The target was a SocA family protein from Cyanophyceae: MAETTANAVADYIICFYHQHGDLIANLKLQKLVYYAQAWYLGLYNKPLFDEEFQAWVSGPVQPELYERFKKYQWNPISEHKHVVLPEHIEEHLQEIIQVYGKYEAYYLERMTQAEEPWIKARAGIPLDQSSNAAISQGDMQRFYQPTSDGEEKEANSAESNSQTEGKDSRKAAVR

The starting design was a 64-residue minibinder: MVSKLAKHLLKLMLREAKKGNLSEIIRIIIKRFIPYVKYQIKKSDDDDDDEAEEIIEKLEKALQ

Binder helix 1 lay against a largely hydrophobic patch including target Trp39, Leu43, Val99, Phe143 and Tyr144. Helix 2 covered the target's stretch from Gln98 to Ala114, while helix 3 made no steady contact. All structures and binding outcomes here were computed rather than measured. Each round mutated the best binder so far, called the parent.

## Round 1: Ile29Arg

Binder Ile29, in helix 2, packed against target Tyr103, Tyr107 and Met111 and made a backbone hydrogen bond to Tyr103. Ile29Arg gave a looser predicted binder than the parent.

Arginine kept the contact with target Met111 and formed a salt bridge with Glu115, but lost both tyrosines. The pose shifted, rearranging helix 1's contacts too. A new charge pair apparently could not replace hydrophobic packing against aromatic rings.

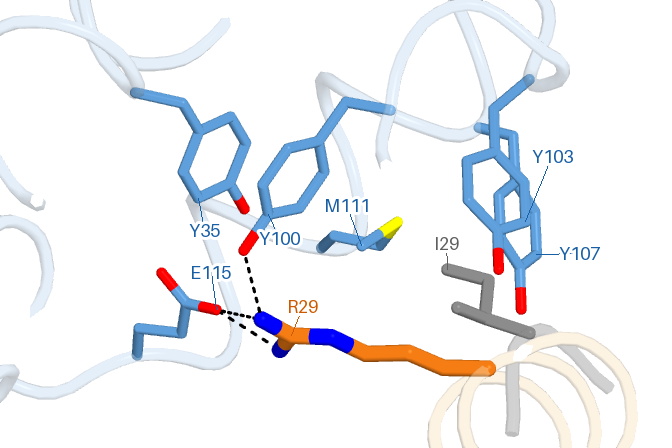
Ile29Arg is shown with the old side chain gray, the new one orange, and target residues, including Tyr103, Tyr107, Met111 and Glu115, blue. Only one of the repeated predictions is pictured each time, with dashes for its possible hydrogen bonds; the text goes by what most predictions agree on, which may be fewer bonds.

## Round 2: Lys19Thr

Binder Lys19, in helix 1, only grazed target Ser157. Of the parent and the Lys19Thr variant, the better predicted binder was the parent, by far.

The variant could not be placed reliably on the target. The lysine's faint contact did not explain this, although threonine, which branches close to the backbone, may have destabilized the helix.

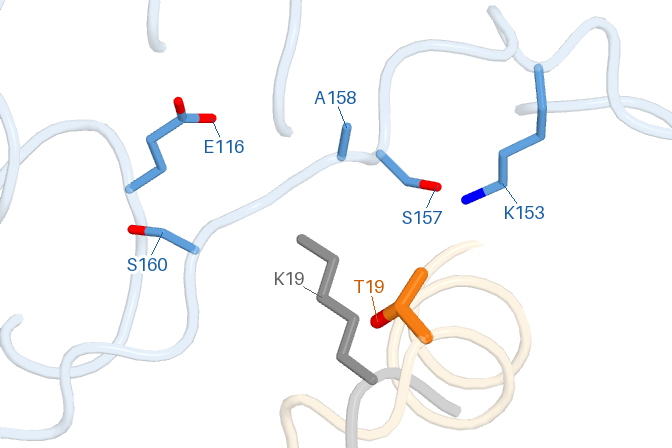
Lys19Thr is shown with target Glu116, Lys153 and Ser157.

## Round 3: Tyr36Trp/Glu53Ala

Binder Tyr36, in helix 2, hydrogen-bonded to target Gln98 and rested against Gln98 and Lys102. Binder Glu53, in helix 3, had no steady target partner. Introduced together, Tyr36Trp/Glu53Ala improved the predicted affinity, and the variant became the parent.

Tryptophan gave up the hydrogen bond but packed against target Val99 as well as Gln98 and Lys102, while the alanine stayed out of the interface. The larger ring plausibly covered more nonpolar surface, but neither mutation was tested alone, so the gain belonged to the pair.

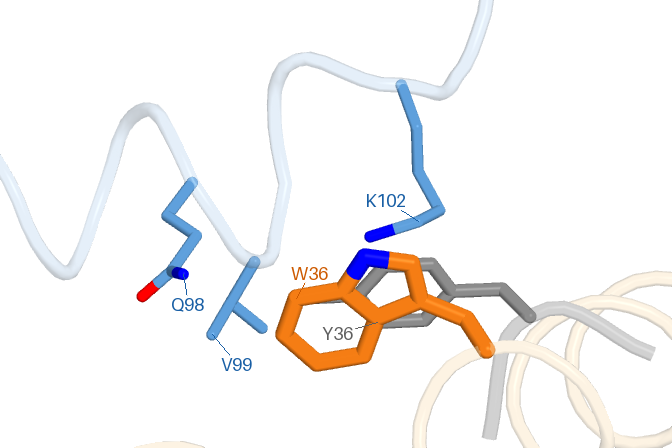
Tyr36Trp is shown with target Gln98, Val99 and Lys102.

## Round 4: Arg32Lys

Binder Arg32, in helix 2, lay against target Tyr103, formed a salt bridge with Glu104 and hydrogen-bonded to the backbone of Lys102. Against the parent, Arg32Lys was predicted to leave binding about unchanged, and it was not kept.

Lysine lost both polar interactions and packed against target Tyr103 and Tyr107, while binder Ile26 lost touch with target Met111. Perhaps the new packing compensated, or the polar interactions were worth little in competition with water.

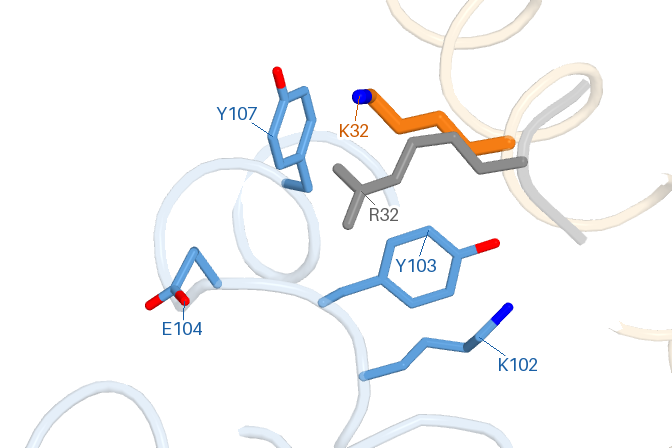
Arg32Lys is shown with target Lys102, Tyr103, Glu104 and Tyr107.

## Round 5: Leu12Met

Next came Leu12Met, at a helix 1 leucine nestled against target Trp39, Phe143 and Tyr144. It badly hurt predicted binding.

Methionine reached the same aromatic residues, but the pose shifted. Binder His8 lost target Leu43, and binder Arg15 and Glu16 lost target Phe143. Leucine's compact, branched shape probably seated the helix in a way that the longer, flexible methionine did not.

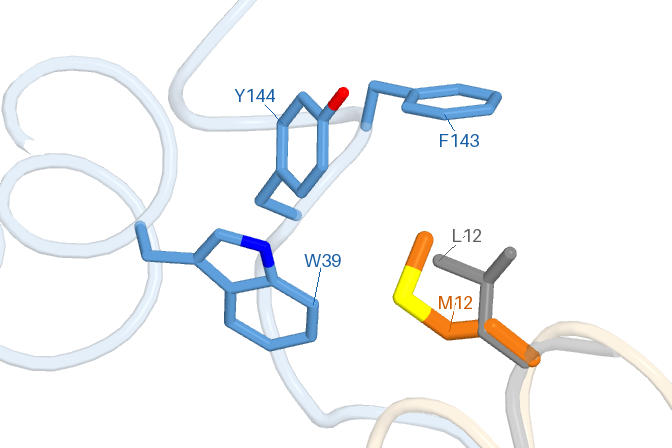
Leu12Met is shown with target Trp39, Phe143 and Tyr144, with the old binder laid onto the new pose.

## Round 6: Lys19Arg/Phe33Ile

In this parent, binder Lys19 hydrogen-bonded to the backbone of target Glu154 and touched Ala155. Binder Phe33, in helix 2, rested on target Val99. With Lys19Arg/Phe33Ile, the binder was expected to bind far worse.

No trustworthy pose emerged, so there were no new contacts to interpret. Losing the aromatic ring, replacing the lysine, or both could have been responsible.

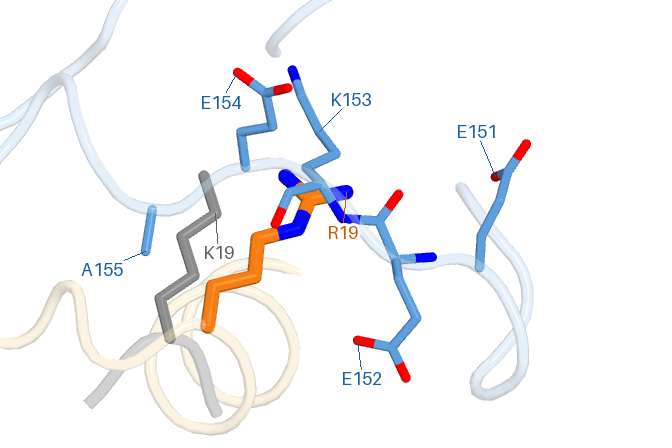
Lys19Arg is shown with target Glu151 through Ala155, with the variant laid onto the parent's pose.

## Round 7: Glu16Lys

Binder Glu16, in helix 1, packed against target Phe143. The charge reversal Glu16Lys produced a far looser predicted binder than the parent.

Lysine merely brushed target Ala114, and the pose moved. Binder Arg15 lost its hydrogen bond to the backbone of target Phe143, binder His8 lost target Leu43, and binder Arg32 lost its salt bridge. Glutamate may have helped position helix 1, and a positive charge beside Arg15 may have disturbed that arrangement.

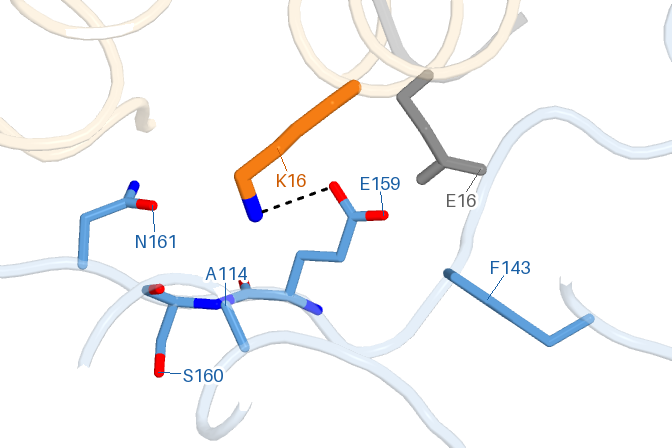
Glu16Lys is shown with target residues including Ala114 and Phe143.

## Round 8: Leu5Met

Binder Leu5, early in helix 1, sat among target Trp39, Glu95, Ile96 and Val99. Between the parent and the Leu5Met variant, predicted binding favored the parent.

Methionine kept those partners, and binder Ser3 gained a hydrogen bond to target Glu95. However, the pose shifted and shed the same contacts with target Leu43 and Phe143 as in round 5. Again, shape seemed to matter beyond hydrophobicity alone.

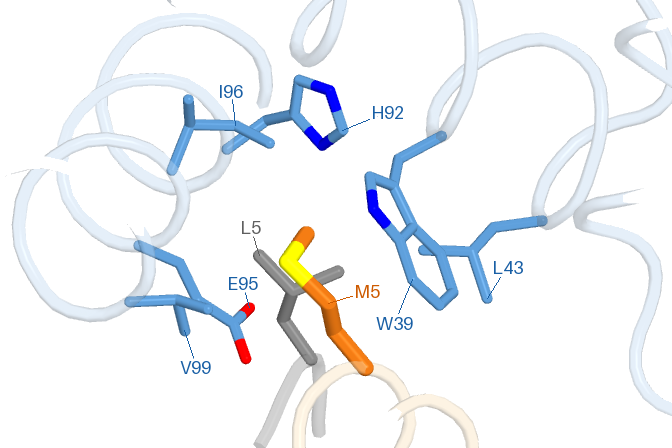
Leu5Met is shown with target Trp39, Glu95, Ile96 and Val99.

## Round 9: Ser3Arg

Binder Ser3, in the loop before helix 1, lightly touched target Glu95, Gln98 and Val99. Introducing Ser3Arg compromised the predicted affinity.

Arginine found no steady partner, despite the nearby target glutamate. The pose shifted, and binder Arg32 lost its salt bridge to target Glu104. A bulky residue may have fitted this edge poorly, though the local contacts offered little explanation.

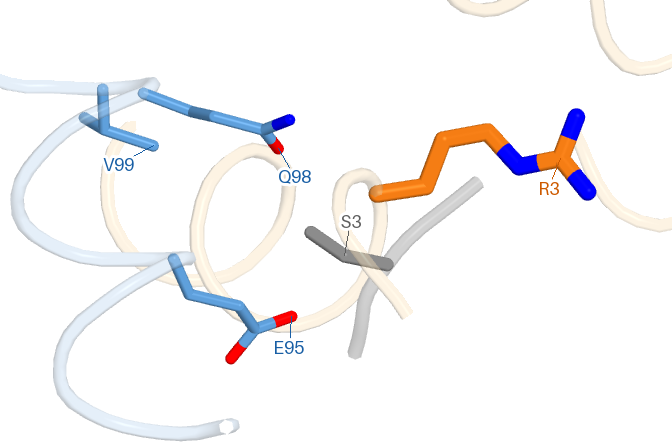
Ser3Arg is shown with target Glu95, Gln98 and Val99.

## Round 10: Pro35Glu

Binder Pro35 lay within helix 2 and made no lasting contact with the target. Against the parent, Pro35Glu was predicted to give a better binder, and it was carried forward.

Glutamate made no lasting contact either, but binder Phe33 gained a backbone hydrogen bond to target Tyr103, while binder Ile26 lost target Met111. Proline lacks the amide hydrogen needed for regular helical bonding, so replacing it may have let helix 2 settle more favorably against the target.

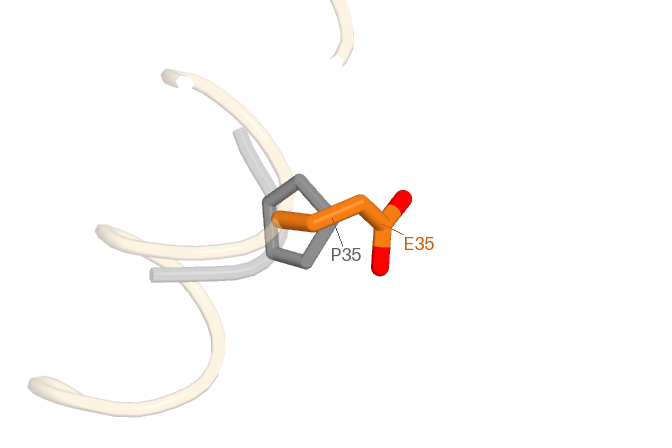
Pro35Glu is shown with no target residue close enough to be drawn.

## Round 11: Lys4Arg

Lys4Arg changed a helix 1 residue that just skimmed target Glu95. It made little difference to predicted binding, and the parent stayed.

Arginine formed a hydrogen bond to target Tyr44. At the rim of the interface, that bond may only have repaid the cost of restraining a flexible side chain and displacing water.

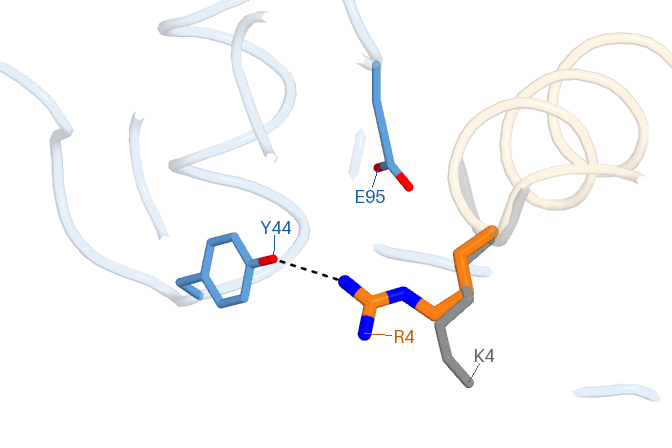
Lys4Arg is shown with target Tyr44 and Glu95.

## Round 12: Ser3Thr/His8Glu

Binder Ser3 still grazed target Glu95, Gln98 and Val99, while binder His8, in helix 1, packed against target Trp39, Leu43 and Pro146. With Ser3Thr/His8Glu, the binder was expected to bind worse.

Threonine made only faint contact with target Glu95 and Gln98. The new glutamate kept target Trp39 and Pro146 but lost Leu43, and the pose shifted. A charge on this nonpolar patch was a plausible cause, but this round alone could not separate the mutations.

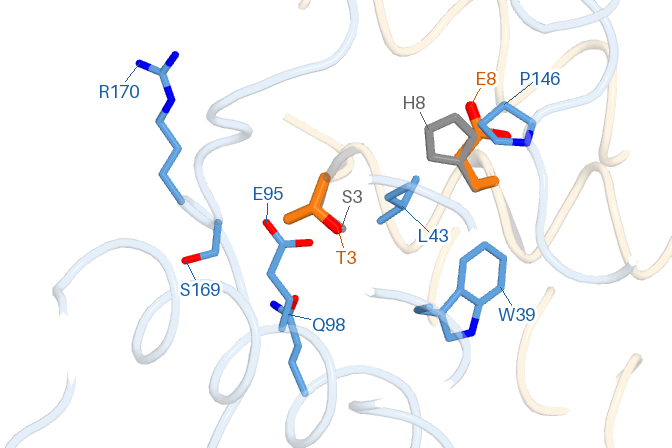
Ser3Thr/His8Glu is shown with target Trp39, Leu43, Glu95, Gln98 and Pro146, with the old binder laid onto the new pose.

## Round 13: Leu9Ala

Binder Leu9, in helix 1, lay against target Trp39 and Tyr100. Leu9Ala yielded a binder predicted to be about as tight as the parent, which was retained.

Alanine scarcely reached target Trp39, Val99 and Tyr100, while binder Ser3 gained packing against target Glu95. Leucine's contacts were apparently dispensable or offset: a residue could sit in the interface without being essential to it.

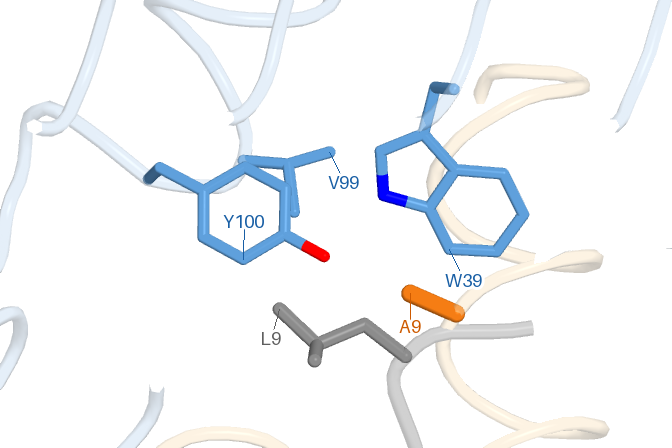
Leu9Ala is shown with target Trp39, Val99 and Tyr100.

## Round 14: His8Glu

His8Glu alone replaced the binder ring that rested on target Trp39, Leu43 and Pro146. Of parent and variant, the parent was by far the better predicted binder.

Glutamate again kept target Trp39 and Pro146 but lost Leu43 in a shifted pose. A carboxylate probably suited this hydrophobic surface much less than histidine's flat ring. The milder loss in round 12 suggested that Ser3Thr had softened the damage, though the contacts did not show how.

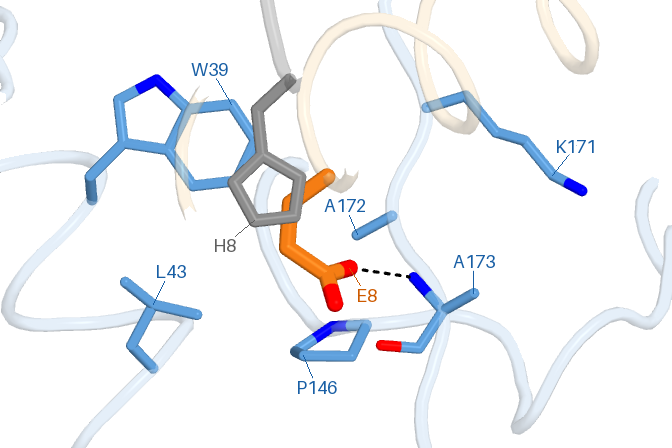
His8Glu is shown with target Trp39, Leu43 and Pro146.

## Round 15: Phe33Asn/Ile55Ala

Binder Phe33 packed against target Val99 and made a backbone hydrogen bond to Tyr103. Binder Ile55, in helix 3, had no steady target contact. Introducing Phe33Asn/Ile55Ala severely compromised the predicted affinity.

Asparagine hydrogen-bonded to target Lys102 and Tyr103 but lost Val99, and the alanine stayed out of contact. As the pose shifted, binder Leu5 also lost target Val99 and binder Arg32 lost its salt bridge, despite gains elsewhere. Polar bonds may have been a poor substitute for the ring, but Ile55Ala could also have weakened the binder's fold.

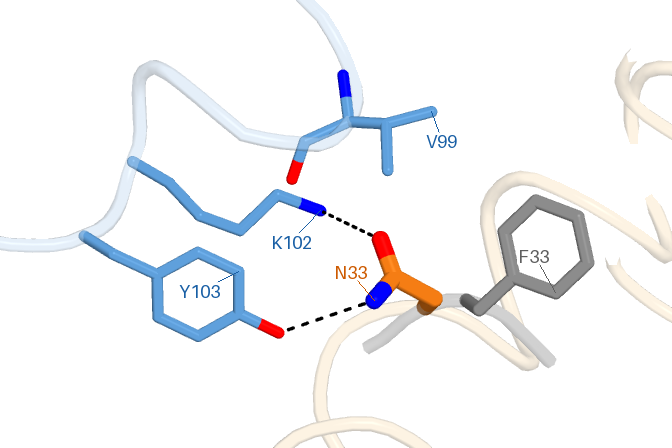
Phe33Asn is shown with target Val99, Lys102 and Tyr103, with the old binder laid onto the new pose.

## Round 16: Leu5Met/Lys11Arg

Binder Leu5 contacted target Trp39, Glu95, Ile96 and Val99, while binder Lys11, also in helix 1, only brushed target Asp149. Against the parent, Leu5Met/Lys11Arg was predicted to leave a far poorer binder.

Methionine kept leucine's partners and added a backbone hydrogen bond to target Glu95, which binder Ser3 also bonded. Arginine had no steady partner, and binder His8 again lost target Leu43. The methionine probably fitted poorly, as in round 8, but the larger loss could have reflected Lys11Arg or the changed parent.

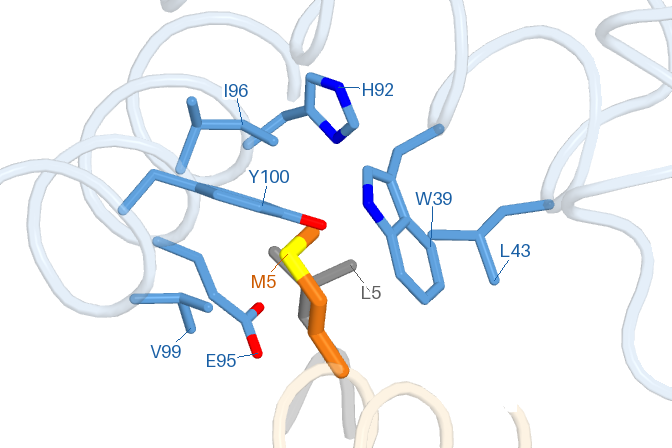
Leu5Met is shown with target Trp39, Leu43, Glu95, Ile96 and Val99.

## The final design and what the target favored

The best design carried Tyr36Trp/Glu53Ala from round 3 and Pro35Glu from round 10: MVSKLAKHLLKLMLREAKKGNLSEIIRIIIKRFIEWVKYQIKKSDDDDDDEAAEIIEKLEKALQ

It was predicted to bind far better than the starting design, and its interface was modelled with confidence.

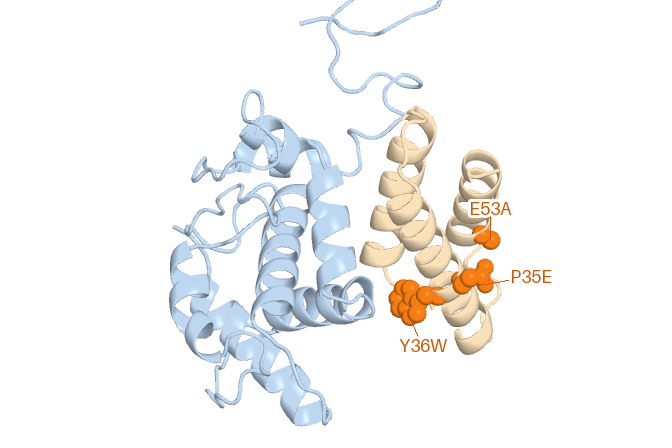
The final complex is shown with the target pale blue, the binder pale orange, and the side chains that differ from the start as orange spheres.

On binder helix 1, the predictions favored leucine over methionine at positions 5 and 12, and histidine over glutamate at 8, all gathered around target Trp39. They also preferred glutamate to lysine at binder position 16, beside target Phe143.

On helix 2, they favored hydrophobic Ile29 against target Tyr103, Tyr107 and Met111, and glutamate over proline at binder position 35. The binder's aromatic Phe33, on target Val99, and Trp36, on target Gln98 and Lys102, were supported only by paired mutations. Binder positions 4, 9 and 32 tolerated the substitutions tried.

The predictions argued against placing charges on the hydrophobic patches, arginine at binder position 3, or threonine in place of Lys19. Overall, they favored close nonpolar packing that kept both helices seated, and an added hydrogen bond or salt bridge did not rescue a design whose pose had shifted.